# Reshaping a minibinder against a DUF4625 protein

The surface this binder covered, on a DUF4625 domain-containing protein from Flavobacteriaceae, was a patch of strands and loops where hydrophobic and aromatic side chains lay among acidic and other polar ones. A script mutated the 94-residue minibinder in steps, each applied to the best design so far, the baseline. All structures and outcomes here were computed, and none was measured in an experiment.

Target sequence: MKASQTINNLKPKTYLSIITLFITFLFITSCSKKDDSNNCIEHTISECNEDSTKVNIRITNISDNVFCNVVLIDMNCGIIEQNQSSCYRAFESGYNYSFIELEIDGNTYTIQPIDFVGETPLENGYYTYQINTNDSNQQYEKLTLTFVED

Starting binder: MAEIRNGILYFTDTSEEYGLTPRAAVDLATGRSRAFARRTNSPEPVAPLEFTLTALDDGKPYPEELELVFKVDGEEVAKRRVDVDDDDVRVIDR

Predicted complex (target, then binder):
């Protein structure tokens, strides 16, 4: 079919097609399939232990990268692929940011809090740390966190 | 590995002494700090580390060499020296 038939296939469905092509393109540019997730070294993972009487936190990977060897506070969350979330894990207390460390393409990146003096702890409930990446390659600069109350 | 960013000293020990690799962040103006050790290939809880930061006396008007001592349950598990020069940082003893 010639590329001249644009209106029915491009304008009203373009956003859906762009989103679909973008998702497909991401898979293609990551060398197809889930090879990046298969290239992670697998580690023993902390059990999912959500508890409605505590602070439950999960990580959502909103970046273009596969996260390997993910650690949240003192829990091993394993591998989190693009646009995926970990399970919720329960903590006695939590804040709108925490210690997070992970690997991308064999490199370690870290969010390391100093302390929480003067910070208000979260109420018991369910929360998501959305983790993205920027263009920096510095260990303590690459990761960004967006806090979400669920 | 060590770096200074916006007055915060960030430190990661890449040696795996006792199966642990310490991380620390220190606000150099206040001394407020937090440390963790990550266990190699384990989901076991990572205990918070105690650590101290000491300026080594070399007779200069401000410290250029710092010593980090990491402890677990009051016992020293690692000691490192860090050289700080105009926000450049390097580890100088392991």
């Amino acid at each position: 079919m010639k590329a001249s038939q644009t209106i029915n296939n491009l304008k009203p469905k373009t956003y859906l097609s762009i989103i679909t092509l973008f998702i497909t393109f991401l898979f293609i540019t990551s060398c197809s399939k889930k090879d990046d997730s298969n290239n992670c070294i697998e580690h023993t993972i902390s059990e999912c232990n959500e508890d409605s009487t505590k602070v439950n936190i999960r990580i959502t990977n909103i970046s273009d990268n596969v996260f390997c060897n993910v650690v949240l506070i003192d829990m091993n969350c394993g591998i989190i692929e693009q646009n995926q979330s970990s399970c919720y894990r329960a903590f006695e207390s939590g804040y709108n940011y925490s210690f997070i460390e992970l690997e991308i393409d064999g490199n370690t990146y870290t969010i390391q809090p100093i302390d929480f003096v003067g910070e208000t702890p979260l109420e018991n409930g369910y929360y998501t740390y959305q983790i993205n990446t920027n263009d920096s390659n510095q260990q303590y600069e690459k990761l960004t966190l967006t806090f979400v109350e669920d | 590995m060590a770096e200074i960013r916006n007055g915060i000293l960030y430190f990661t020990d890449t040696s795996e002494e006792y199966g642990l690799t310490p991380r620390a962040a220190v606000d150099l103006a206040t001394g407020r700090s937090r440390a963790f050790a990550r266990r190699t290939n384990s989901p076991e809880p990572v205990a918070p580390l105690e650590f101290t930061l000491t300026a080594l006396d070399d007779g200069k008007p401000y410290p250029e060499e710092l010593e980090l001592v990491f402890k677990v349950d009051g016992e020293e598990v690692a000691k490192r020296r860090v050289d700080v020069d105009d926000d450049d940082v390097r580890v100088i003893d392991r």

## Step 1: F36R

Phe36, on the binder's fourth strand, rested against the target's Phe99 and Gln112. With arginine in its place, the predicted grip was looser than before. The variant had no reliable pose, so there were no new contacts to read. Losing the aromatic packing may have been costly in this particular sequence.

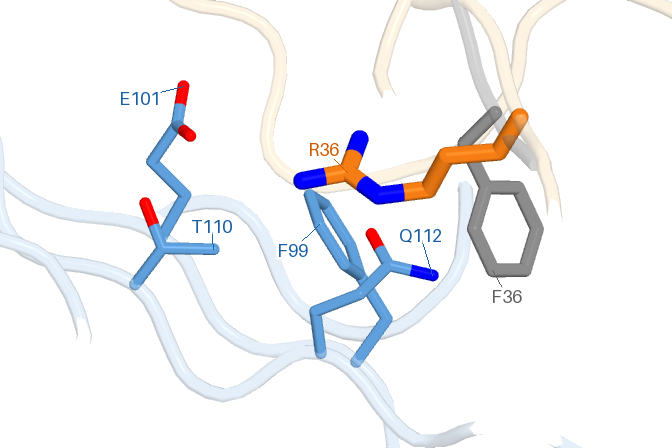
F36R laid onto the earlier pose, with the old side chain gray, the new one orange, and target residues Phe99, Glu101, Thr110 and Gln112 blue. Each close-up shows one of several predicted models, with close polar atoms joined by dashes; the description keeps to bonds found in a majority of the models.

## Step 2: F36R and E44K

The same replacement of the ring beside target Phe99 came with E44K, at a binder loop position lacking any steady target contact. The computed verdict was that binding worsened. Again no dependable pose emerged. Reversing the loop's charge did not rescue F36R, and the starting design remained the baseline.

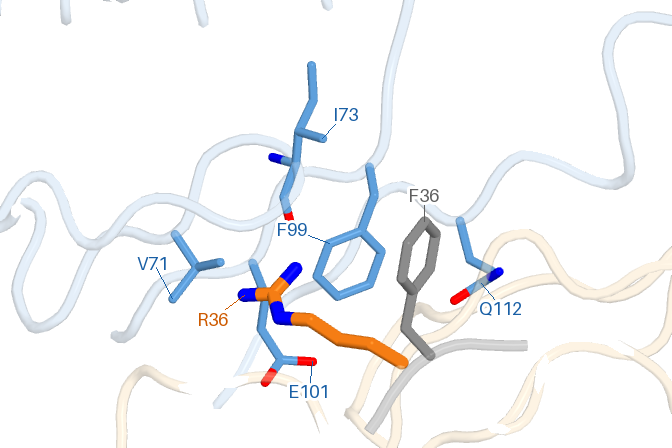
F36R overlaid on the earlier pose, near target Val71, Ile73, Phe99, Glu101 and Gln112.

## Step 3: R5V and F36R

This time F36R was paired with R5V on the binder's first strand, where Arg5 had packed against target Glu141 and formed a salt bridge with it. Predicted affinity increased, and both mutations entered the baseline.

The binder's Val5 still touched target Glu141, while its Arg36 lay against target Phe99 and hydrogen-bonded to the backbone of target Ile73. Since F36R alone had fared worse, R5V made the difference in this background, although it was never tried by itself. The contacts did not explain why giving up a salt bridge helped.

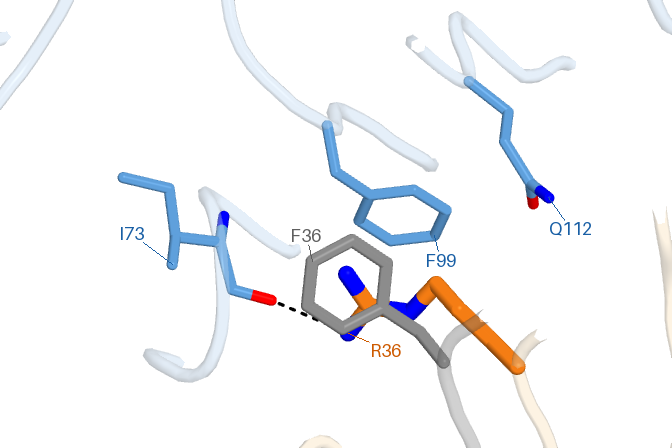
F36R with target Ile73, Phe99 and Gln112.

## Step 4: R23W and D27E

Both mutations fell on the binder's third strand, where Arg23 formed a salt bridge with target Glu101 and Asp27 only grazed target Ile114. The variant's modelled grip was far looser, and it could not be placed with confidence. Trading a charge pair for a bulky neutral ring was a plausible cause, though D27E may have contributed.

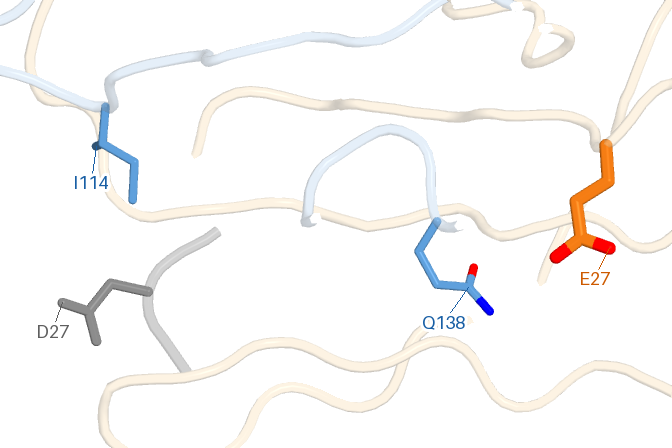
D27E superimposed on the earlier pose, beside target Ile114 and Gln138.

## Step 5: P43S

Pro43, in a binder loop, nestled against the target's Val71, Asp74, Met75 and Asn76. With serine there, predicted binding held about steady, and the baseline kept its proline.

The serine hydrogen-bonded to target Asn76 and the backbone of target Thr44, while contacts elsewhere rearranged. The new polar bonds may have roughly repaid the lost packing.

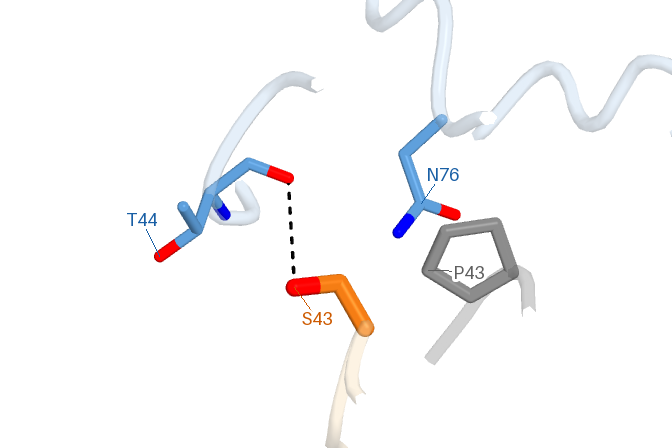
P43S with target Thr44 and Asn76, the old binder laid onto the new pose.

## Step 6: R23Y

Tyrosine replaced the binder's Arg23, the salt-bridge partner of target Glu101. Expected affinity fell sharply relative to the baseline, and no trustworthy pose was found. As a lone mutation, this pointed directly at position 23. Tyrosine can donate a hydrogen bond, but the target's carboxylate probably called for a positive charge.

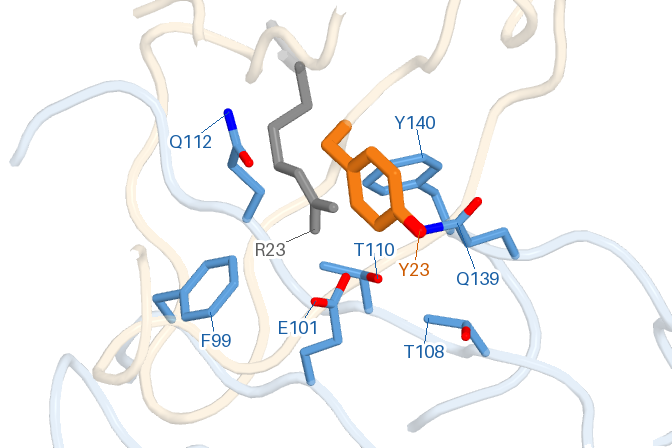
R23Y overlaid on the earlier pose, among target residues including Phe99, Glu101, Thr110 and Tyr140.

## Step 7: A35D and R36Q

These mutations changed neighbours on the binder's fourth strand. Ala35 had no consistent target contact, whereas Arg36 reached the target's Phe99 and Ile73 backbone. The predicted grip became much looser, leaving the pose uncertain. The shorter glutamine may have fallen short of arginine's partners, or aspartate, a poor strand former, may have unsettled the backbone.

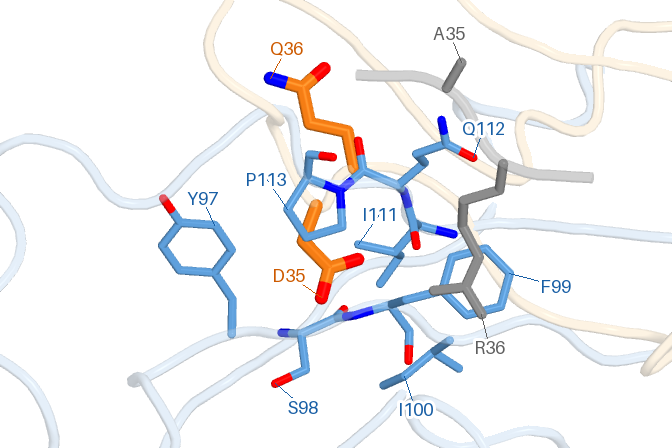
A35D and R36Q set onto the earlier pose, near target residues including Tyr97, Phe99 and Gln112.

## Step 8: E3M and R36W

Glu3, on the binder's first strand, lay against target Gln138 and Tyr140 and hydrogen-bonded to the target backbone at Gln139 and Tyr140. It became methionine, while binder Arg36, beside target Ile73 and Phe99, became tryptophan. The computed verdict was much worse binding.

No reliable pose was available. Methionine cannot reproduce a carboxylate's hydrogen bonds, and tryptophan lacks arginine's flexible reach, so either mutation could have been responsible.

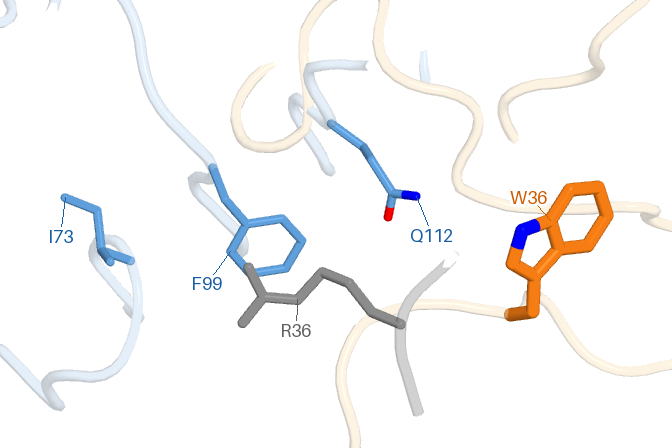
R36W overlaid on the earlier pose, with target Ile73, Phe99 and Gln112.

## Step 9: R34W and E44A

The binder's Arg34, on the fourth strand, leaned on target Ile114, and its loop residue Glu44 just brushed target Asp74. After they became tryptophan and alanine, predicted affinity dropped steeply. The variant found no convincing placement. A rigid ring may have crowded the target loop around Ile114, but its effect could not be separated from that of E44A.

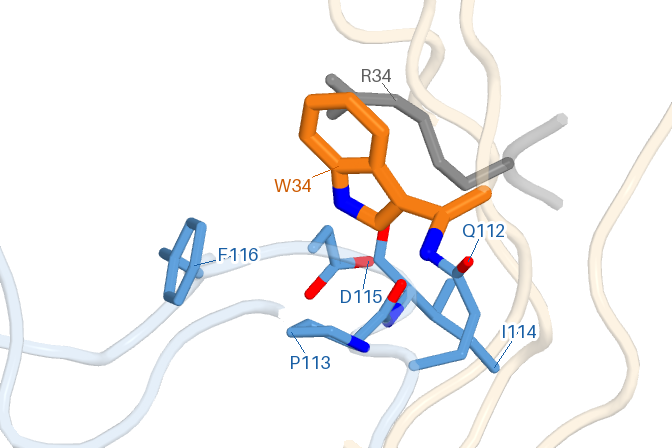
R34W beside the target stretch from Gln112 to Phe116.

## Step 10: R34S

The same binder arginine, resting on target Ile114, was next shortened to serine. The modelled grip was tighter than before, and R34S joined the baseline.

Ser34 kept that contact and added hydrogen bonds to target Gln112 and the backbone of target Pro113, although binder Ala25 lost touch with target Ile114. A small hydroxyl side chain seemed to suit this loop, which offered polar partners at close range.

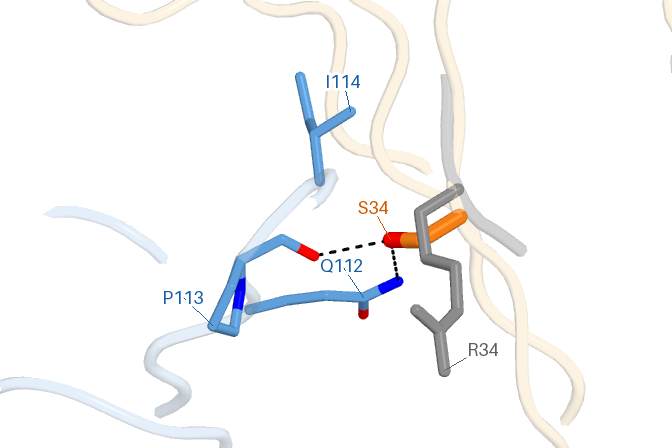
R34S with target Gln112, Pro113 and Ile114.

## Step 11: R23Y and P43S

These mutations replaced binder Arg23, paired with target Glu101, and binder Pro43, which now sat against target Val71 and Asn76. Predicted binding worsened greatly.

The tyrosine packed against target Glu101 and hydrogen-bonded to it, and the serine bonded to target Asn69 and Asn76. Given how each mutation had fared alone, the missing salt bridge was the likelier cause.

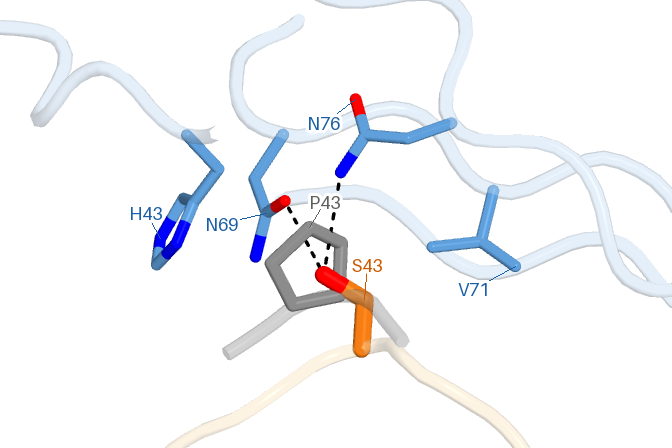
P43S among target His43, Asn69, Val71 and Asn76.

## Step 12: E3M and R32D

Binder Glu3, which touched target Gln138 and bonded to the backbone of target Tyr140, became methionine. Binder Arg32, a fourth-strand residue salt-bridged to target Asp115, became aspartate. Computed affinity decreased by a wide margin, with the pose unresolved. R32D probably turned attraction into repulsion, though E3M, present in step 8 as well, could have shared the blame.

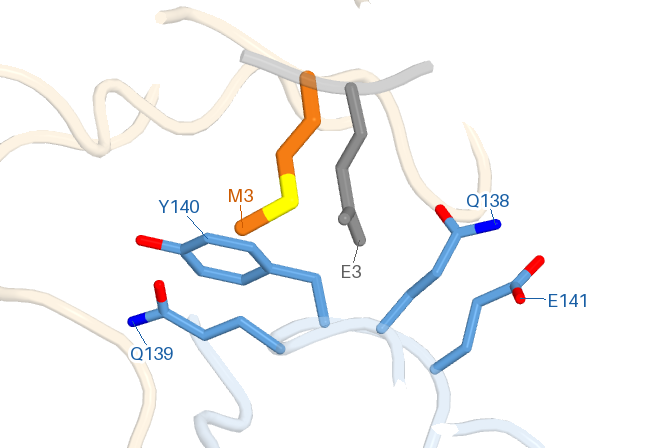
E3M superimposed on the earlier pose, alongside target Gln138, Gln139, Tyr140 and Glu141.

## Step 13: N41G and P43S

In the binder's loop, Asn41 made only glancing contact with the target's His43, while the binder's own Pro43 lay against target Val71 and Asn76. With glycine and serine in their places, the predicted grip tightened, and both were carried forward.

The pose shifted. The glycine still only skimmed target His43, but the serine settled against target Val71, Met75 and Asn76 and hydrogen-bonded to the target backbone at Asp74 and Asn76. Binder Thr12 also gained a hydrogen bond to target Gln139. Glycine's flexibility may have helped the serine fit, since P43S alone had been neutral, but that earlier comparison also predated R34S.

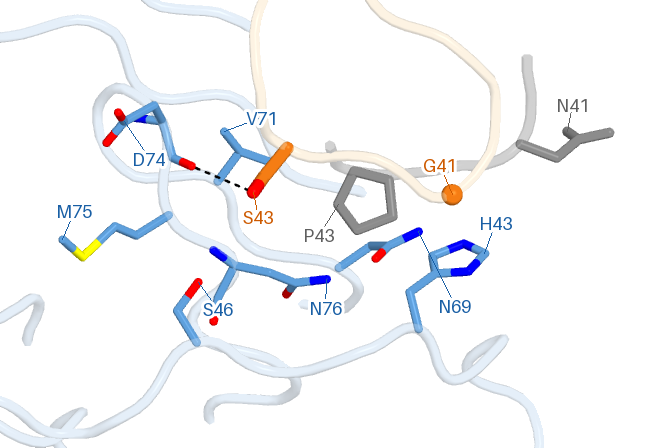
N41G and P43S with target residues including His43, Val71, Asp74, Met75 and Asn76.

## Step 14: R23Y

On the new baseline, binder Arg23 still formed its salt bridge with target Glu101, and tyrosine again replaced it. The verdict was far worse predicted binding.

The tyrosine touched and hydrogen-bonded to the same glutamate, while binder Ser34 lost its backbone hydrogen bond to target Gln112. A neutral hydrogen bond was apparently no substitute for the charge pair.

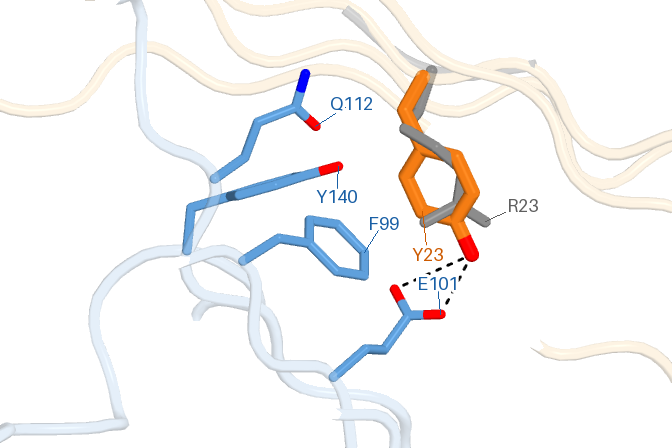
R23Y with target Phe99, Glu101, Gln112 and Tyr140, the old binder laid onto the new pose.

## Step 15: A25L and S43E

Ala25, on the binder's third strand, touched target Gln112, and binder Ser43 engaged target Val71 and the stretch from Asp74 to Asn76. With leucine and glutamate there, expected affinity fell far below that of the baseline, which was kept.

The binder moved. The leucine reached target Gln112, Ile114 and Tyr140, but the glutamate touched only target His43, and binder Met1 and Glu3 lost contacts with target Gln139. Glutamate may have been too long or too negative to sit near target Asp74, or the larger leucine may have pushed the binder out of position.

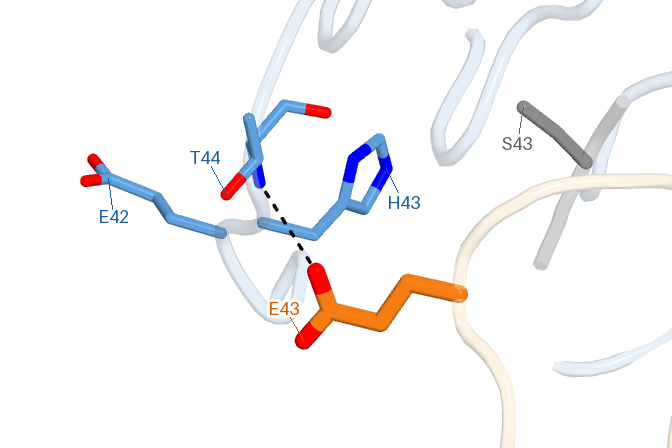
S43E with target Glu42, His43 and Thr44, the old binder laid onto the new pose.

## The final design: R5V, R34S, F36R, N41G and P43S

The best design came from step 13. Its predicted binding was far better than that of the starting binder, and its interface was modelled with confidence.

Final binder: MAEIVNGILYFTDTSEEYGLTPRAAVDLATGRSSARARRTGSSEPVAPLEFTLTALDDGKPYPEELELVFKVDGEEVAKRRVDVDDDDVRVIDR

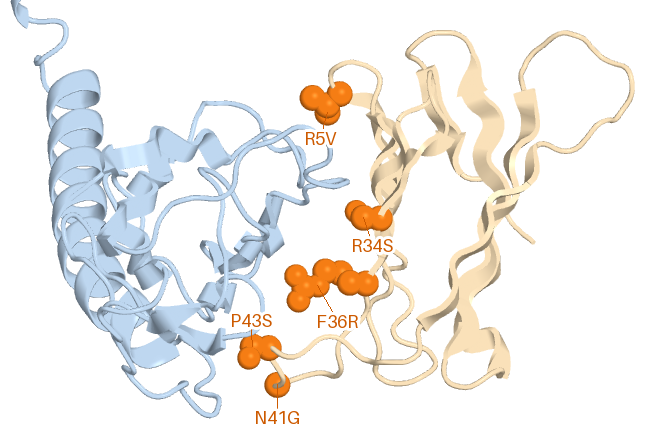
The whole final complex, with the target pale blue, the binder pale orange and the side chains that differ from the start as orange spheres.

## What this target wants from a binder

The predictions favored positive charges facing the target's Glu101 and Asp115. The clearest case was binder Arg23, which shared target Glu101 with binder Arg38 and tolerated no variant carrying an aromatic replacement. Binder Arg32 opposite target Asp115, and binder Glu3 along the target backbone at Gln139 and Tyr140, also looked worth keeping, though they were changed only alongside other mutations.

Near the target's loops, the predictions favored small polar side chains: serine at binder position 34, against target Gln112 to Ile114, and serine at 43, together with glycine at 41, against target Asp74 to Asn76. Arginine at binder position 36 spanned target Phe99 and the Ile73 backbone, but was favored only in company with valine at position 5.

Above all, the predictions argued against giving up the charge at binder position 23. More tentatively, since the evidence came from paired mutations, they disfavored tryptophan at 34 or 36, glutamine at 36, leucine at 25, and acidic side chains at 32, 35 or 43.